Side-chain substitutions in a minibinder against the molybdopterin synthase sulfur carrier subunit

The starting design is a helical minibinder of 93 residues that lays its third and fourth helices against the strands and adjoining loops of a bacterial molybdopterin synthase sulfur carrier subunit. All structures and outcomes described here are computed predictions, unverified by measurement.

Target sequence: MQILYFAWVREQVGTAAEDLDLDPPGAATVGALIDLLRARSPRHAQALADRGRLRIAVNQDFATDETPVRPGDEIAIFPPVTGG

Starting binder sequence: KLLERKLRKLAGLLKFFTREMSGEFARKFKKLLKKLENGEFTVYETAEQFVLILIKVIIKYKKEGSKESDKAVKVLSQYVDLFIAIAQEKEND

Predicted starting complex, target first:
Amino acid sequence: MQILYFAWVREQVGTAAEDLDLDPPGAATVGALIDLLRARSPRHAQALADRGRLRIAVNQDFATDETPVRPGDEIAIFPPVTGG
Amino acid sequence: KLLERKLRKLAGLLKFFTREMSGEFARKFKKLLKKLENGEFTVYETAEQFVLILIKVIIKYKKEGSKESDKAVKVLSQYVDLFIAIAQEKEND
């Protein structure tokens, strides 16, 4: 499973990409994945703290917290393009 | 206005810059610009679709894992950052 970060999310996390090679039986959905990523470091926790400031795409489609994730999926996390 | 103009400029630049990139992605950007011109998409909807396409291209290049792909990923990520910054700048109006 590969995680990509863009814009200020990338800057706060401190990397543009990371692999989550842990077998994550607890990360069955996007929501659970985000919780696992927040626990990874203080930078992750701060960057991903406000769900409303994030957009998530799974395999190039917009996802919700309930969207299932699988090993080998490609997850993109980035700010909303439109603010209002 | 400003966002729309920058979207058109970016699509044109990608066409000139596509030595390593597929013409498929340039065609997708051009199609989105036509939808904006036809009124099918708002400027904001067009920007969202551009970001999604850029992310798709970035993922494709990361799978290849070559030196050229790494350079392309870096450049395309800067365009994603640019789109988001432009859209947020418009919000401040």
């Amino acid at each position: 499973m590969q995680i990509l970060y863009f814009a200020w999310v990338r800057e706060q996390v401190g990397t543009a990409a990371e692999d989550l090679d842990l077998d994550p039986p607890g990360a069955a959905t996007v929501g659970a994945l985000i919780d696992l990523l927040r626990a990874r470091s203080p930078r992750h926790a701060q960057a991903l703290a406000d769900r409303g400031r994030l957009r998530i795409a799974v395999n190039q489609d917009f996802a919700t917290d309930e969207t299932p994730v699988r090993p080998g999926d490609e997850i993109a996390i980035f700010p909303p393009v439109t603010g209002g | 206005k400003l966002l729309e103009r920058k979207l058109r400029k970016l699509a044109g630049l990608l066409k000139f810059f596509t030595r390593e990139m597929s013409g498929e992605f340039a065609r997708k950007f051009k199609k989105l610009l036509k939808k904006l011109e036809n009124g099918e998409f708002t400027v904001y909807e067009t920007a969202e679709q551009f970001v999604l396409i850029l992310i798709k291209v970035i993922i494709k290049y990361k799978k290849e894992g070559s030196k050229e792909s790494d350079k392309a990923v870096k450049v395309l990520s800067q365009y994603v950052d640019l789109f988001i910054a432009i859209a947020q700048e418009k919000e401040n109006d």

On the binder's third helix, Val51, Ile55, Ile58 and Ile59 cover a nonpolar patch formed by target Leu4, Phe6, Ala76 and Phe78. To either side, binder Glu48 and Lys63 form salt bridges with target Arg55 and Glu74, respectively. On the fourth helix, Asp81 pairs with target Arg10 and hydrogen bonds to the backbone of target Ala7. Each variant is made from the running best, initially this design, and compared with it.

With Ile58 to Val and Lys63 to Arg, the binder is predicted to grip the target worse. In the starting design, Ile58 rests on target Phe6 and Lys63 pairs with target Glu74. The variant cannot be placed reliably on the target, so its contacts are unknown. Valine may fall short of the ring, or arginine may fit the salt bridge poorly, but the two effects cannot be separated.

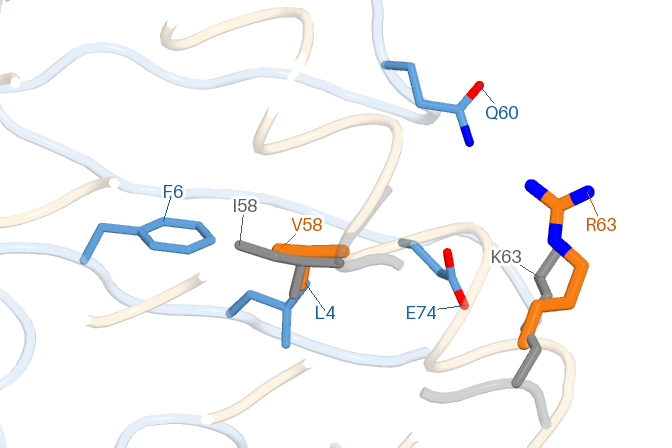
Ile58 to Val and Lys63 to Arg, with old side chains gray, new ones orange, and target Leu4, Phe6, Gln60 and Glu74 blue. Each close-up shows one of several predicted models, with close polar atoms joined by dashes; only those that persist from model to model count as bonds in the text.

For the Ile84 to Glu variant, the modelled interface binds worse. Ile84, on the fourth helix, lies against target Ala7 and Pro79, and no dependable arrangement emerges once it is replaced. These nonpolar neighbors probably offer a carboxylate little in return for the water it must shed.

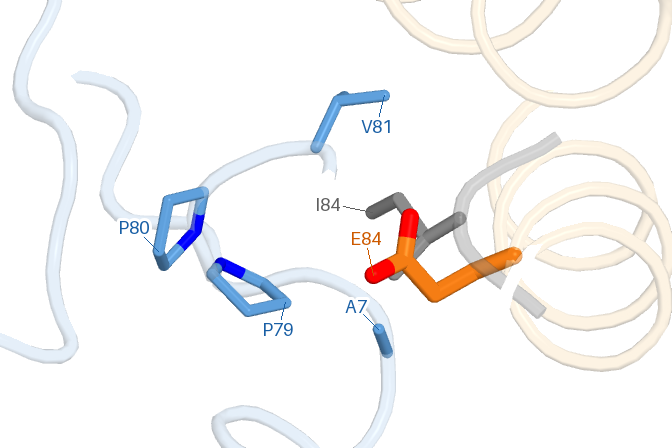
Ile84 to Glu beside target Ala7, Pro79, Pro80 and Val81.

With Tyr44 to Glu and Leu52 to Val, the binder likely ranks alongside the running best. Both third-helix positions keep their partners, 44 touching target Thr82 and 52 touching target Phe62. They appear to tolerate smaller side chains, at least together, but the pair is not carried forward.

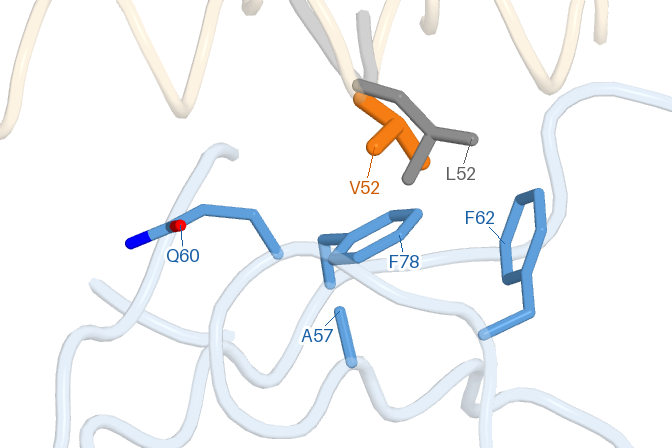
Leu52 to Val near target Ala57, Gln60, Phe62 and Phe78.

With Ile59 to Val, the predicted association with the target seems to hold. Isoleucine reaches target Leu4, Gln60 and Glu74, whereas the shorter valine reaches only Glu74. This suggests that isoleucine gains little from its contact with Leu4 and Gln60. The starting design remains the running best.

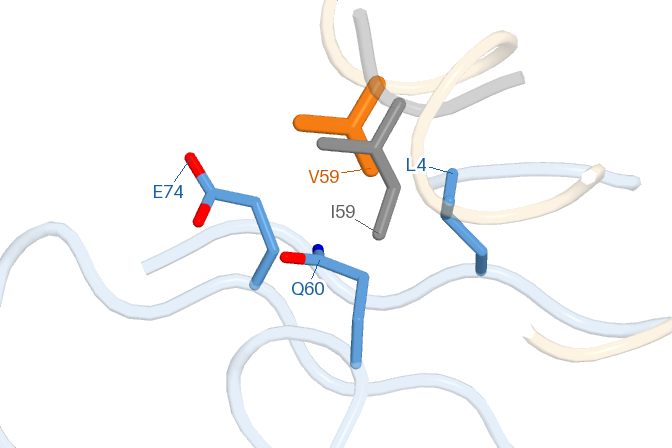
Ile59 to Val with target Leu4, Gln60 and Glu74.

Changing Tyr44 to Arg and Lys63 to Tyr is expected to yield a looser binder. The original residues meet target Thr82 and Glu74, respectively, while the variant's position on the target is uncertain. Neutral tyrosine cannot replace the salt bridge to Glu74, a plausible cost, although the arginine may also contribute.

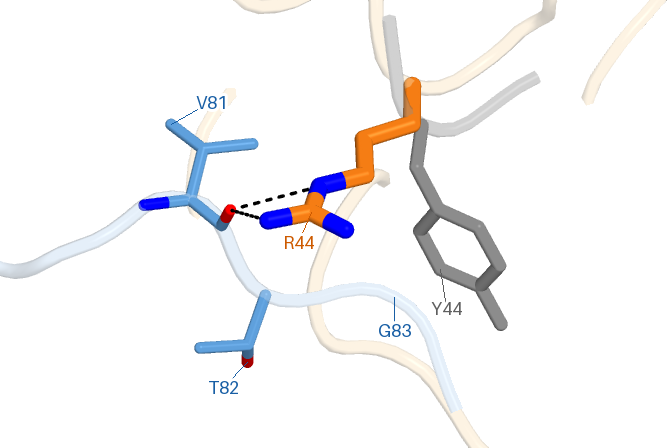
Tyr44 to Arg beside target Val81, Thr82 and Gly83.

With Tyr44 to Glu and Ile55 to Tyr, the binder is computed to grip the target worse. Tyr44 touches target Thr82, and Ile55 sits among target Phe6, Ala76 and Phe78; the new contacts cannot be assigned. Because Glu44 is tolerated in an earlier pairing, suspicion falls on Tyr55, whose ring and hydroxyl may not fit this nonpolar site.

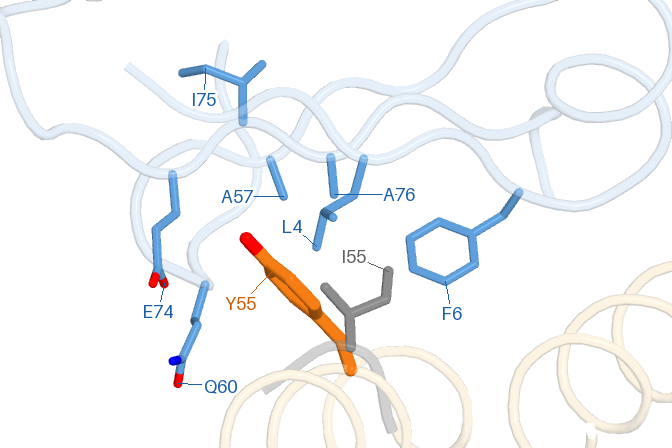
Ile55 to Tyr among target residues including Phe6, Ala57 and Ala76.

For the variant combining Lys62 to Thr and Ile84 to Trp, the interface is predicted to bind worse. Lys62 originally lies along target Leu4, and Ile84 against target Ala7 and Pro79. Without a trustworthy model of the new complex, either threonine's short reach or tryptophan's bulk could be responsible.

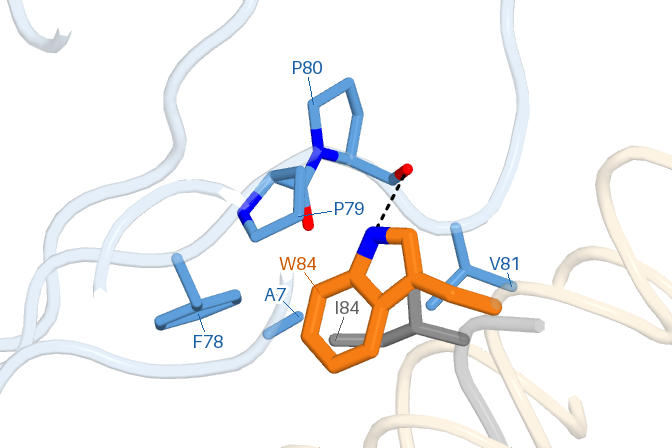
Ile84 to Trp near target Ala7, Phe78, Pro79, Pro80 and Val81.

With Ile59 to Phe and Leu82 to Lys, the binder is predicted to rank far above the running best. Phe59 keeps contact with target Leu4 and Glu74 and trades Gln60 for Gln2, while binder Ala87 gains contact with target Thr82. Position 82, on the fourth helix, has no consistent target partner before or after. The broad ring may cover the strand surface better than isoleucine or valine does, but an indirect contribution from Lys82 cannot be excluded. Both substitutions are carried forward.

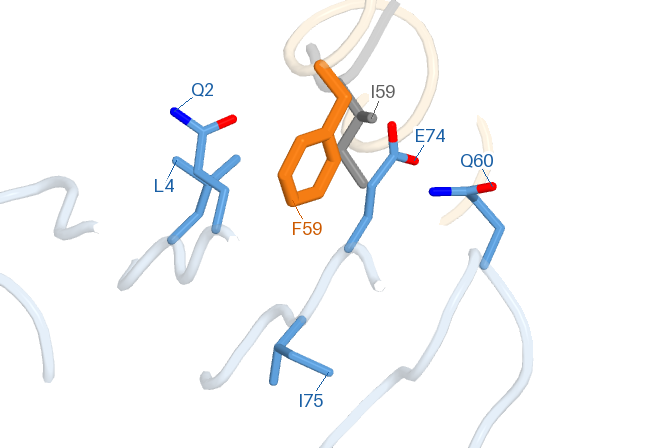
Ile59 to Phe with target Gln2, Leu4, Gln60, Glu74 and Ile75.

With Phe59 to Pro, the modelled association seems to deteriorate sharply. The ring that meets target Gln2, Leu4 and Glu74 is gone, and the binder finds no convincing placement. Proline also lacks the backbone hydrogen needed for helical hydrogen bonding, so it may distort the third helix.

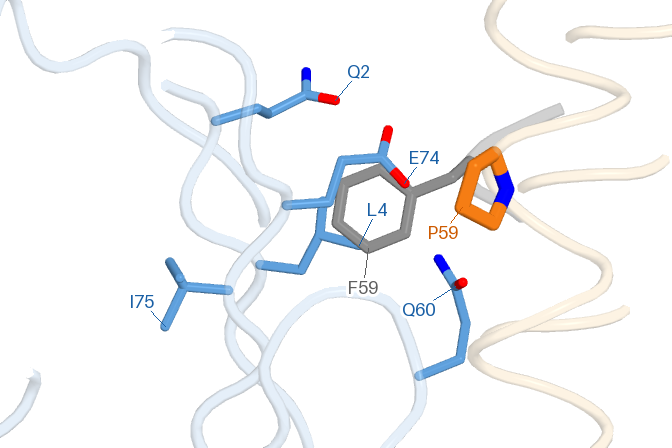
Phe59 to Pro beside target Gln2, Leu4, Gln60, Glu74 and Ile75.

Changing Leu7 to Lys and Val51 to Ile is predicted to yield a tighter binder. Position 7, on the first helix, makes no lasting target contact in either form, and Ile51 rests on target Phe78 as valine does. Elsewhere, binder Gln88 gains a hydrogen bond to the backbone of target Pro80, and binder Ala87 loses target Thr82. The extra carbon at 51 may improve packing, though neither substitution is tested alone. Both are kept.

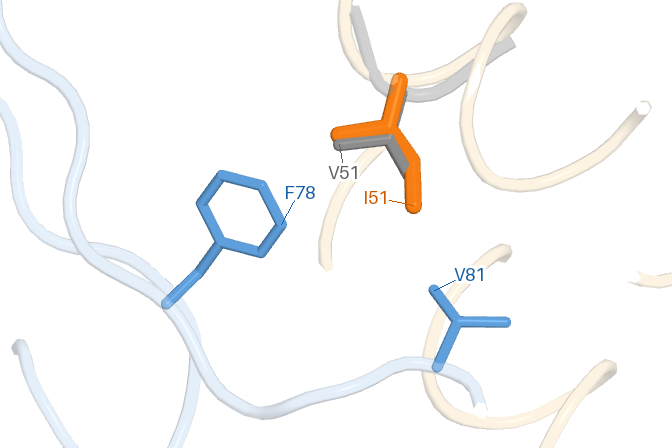
Val51 to Ile with target Phe78 and Val81.

With Lys56 to Arg, the binder is expected to grip the target about the same. Either side chain extends from the third helix to lie against target Gln60. Both are long and positively charged, which may make them interchangeable here, and lysine stays.

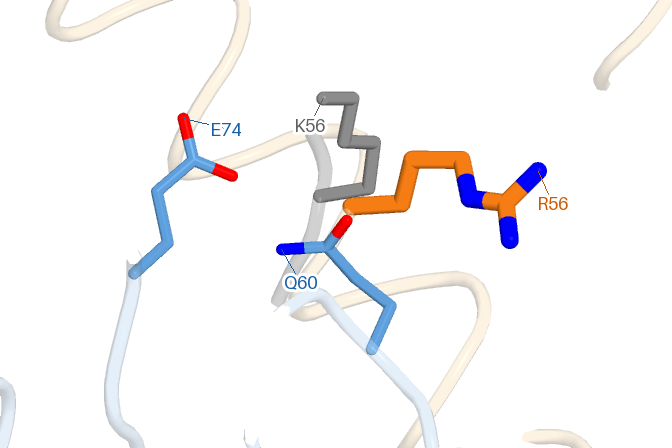
Lys56 to Arg near target Gln60 and Glu74.

For the variant combining Leu52 to Met and Ile55 to Trp, the computed interface binds far worse. In the running best, Leu52 touches target Gln60 and Phe62, and Ile55 fits against target Phe6, Ala76 and Phe78. The variant has no well-defined bound position. Crowding by tryptophan would agree with the earlier Tyr55 variant, but methionine may share the blame.

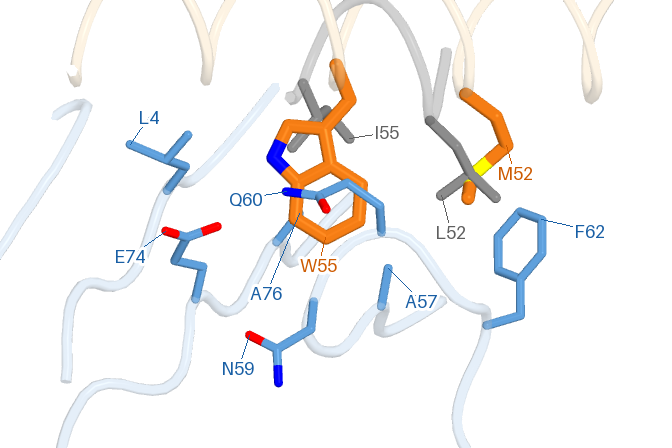
Leu52 to Met and Ile55 to Trp among target residues including Leu4, Gln60, Phe62 and Ala76.

With Ile55 to Pro, the binder is expected to rank far below the running best. Proline still touches target Phe6 and Ala76 but misses Phe78. Binder Lys62, Ser77 and Ile84 also lose target Leu4, Phe6 and Phe78, respectively, while binder Leu52 picks up target Asp61. Such scattered changes suggest that a disturbed helix shifts the whole binding face.

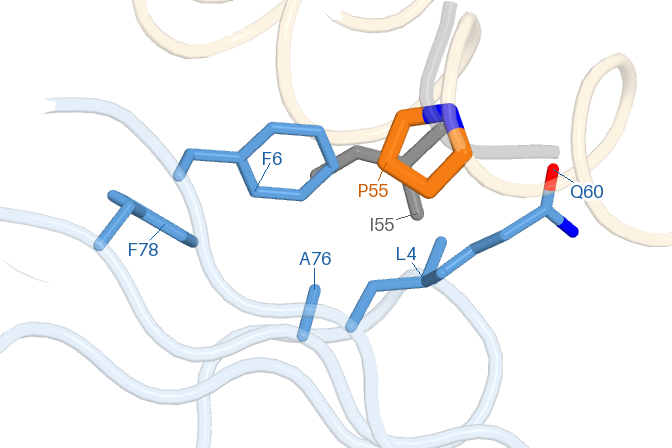
Ile55 to Pro with target Leu4, Phe6, Gln60, Ala76 and Phe78.

With Lys1 to Ser, the predicted association seems to improve. Neither residue at the binder's amino terminus makes steady contact with the target, so the contacts do not explain the gain. Ser1 joins the running best.

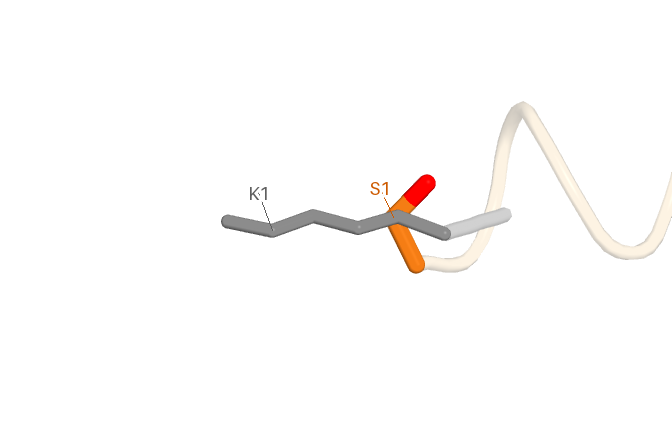
Lys1 to Ser, with no target residue close enough to be drawn.

Phe83 to Val, applied to this binder, is computed to yield a tighter binder of the target. This fourth-helix position does not consistently touch the target with either side chain. An adjustment of the binder's own packing is conceivable, but the contacts supply no reason. Val83 is retained.

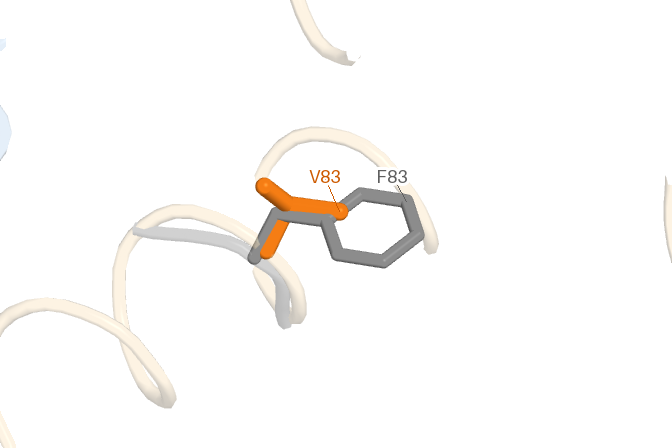
Phe83 to Val, with no target residue near enough to show.

With Glu48 to Trp and Ala87 to Val, the binder is predicted to grip the target far worse. Glu48 forms a salt bridge with target Arg55 and touches target Phe62 and Val81. Tryptophan touches all of these and adds target Phe78, but cannot pair with the charge. Binder Val87 keeps alanine's contact with target Val81 and adds Thr82. The wider contact may fail to repay the lost salt bridge, although crowding at position 87 is also possible.

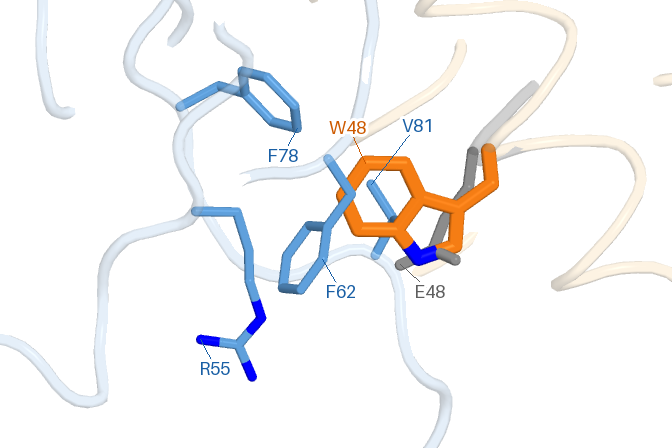
Glu48 to Trp beside target Arg55, Phe62, Phe78 and Val81.

For the Ile55 to Met variant, the modelled interface binds worse. Methionine meets the same target residues, Phe6, Ala76 and Phe78, while binder Phe59 gains target Gln60 and binder Ile58 loses target Leu4. Nonpolar character alone seems insufficient here, and compact, branched isoleucine probably fits better than a longer, flexible chain.

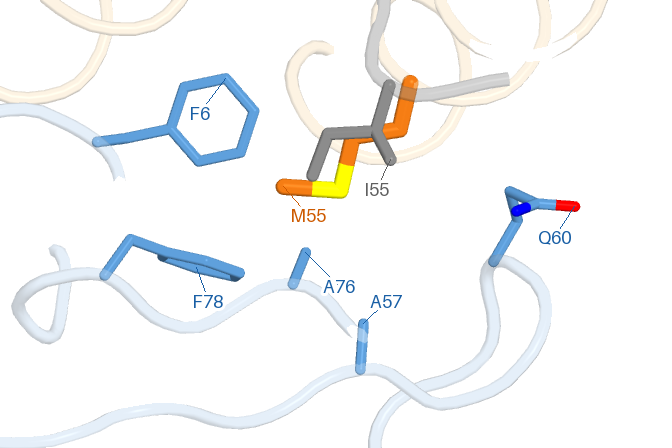
Ile55 to Met with target Phe6, Ala57, Gln60, Ala76 and Phe78.

The best design overall carries Lys1 to Ser, Leu7 to Lys, Val51 to Ile, Ile59 to Phe, Leu82 to Lys and Phe83 to Val. It is predicted to bind far better than the starting design, and its interface is modelled with confidence.

Final binder sequence: SLLERKKRKLAGLLKFFTREMSGEFARKFKKLLKKLENGEFTVYETAEQFILILIKVIFKYKKEGSKESDKAVKVLSQYVDKVIAIAQEKEND

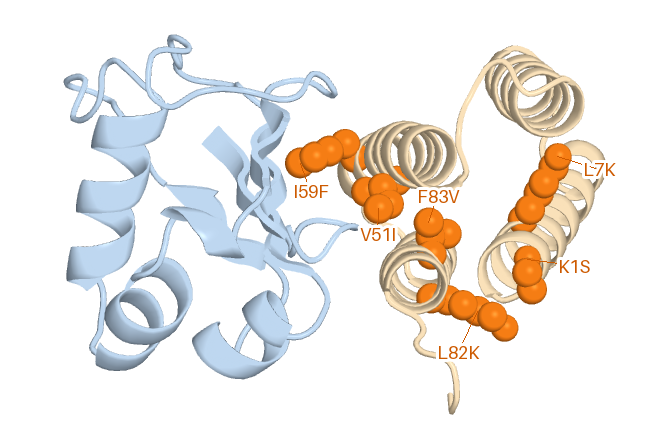
The whole final complex, with the target pale blue, the binder pale orange and side chains that differ from the start as orange spheres.

Against this target, the predictions favor an unbroken helix with closely fitted nonpolar side chains over the strands. Binder position 55, facing target Phe6, Ala76 and Phe78, does best as isoleucine among the residues tried. Beside it, the favored designs place Phe59 over target Gln2 and Leu4 and Ile51 on target Phe78, though each arrives with a second substitution. On the fourth helix, a moderately sized nonpolar residue such as Ile84 suits target Phe78 and Pro79.

Around this center, the favored designs keep binder Glu48, Lys63 and Asp81 paired with target Arg55, Glu74 and Arg10, and Asp81 and Gln88 hydrogen bonded to the target backbone. Binder positions 44, 52 and 56 allow some variation, and Ser1 and Val83 help without steady target contact. The predictions argue against proline at 55 or 59, methionine at 55 and a negative charge at 84. Less certainly, because the evidence comes from paired substitutions, they also disfavor large aromatic residues at 55 or 84, or in place of the charges at 48 and 63.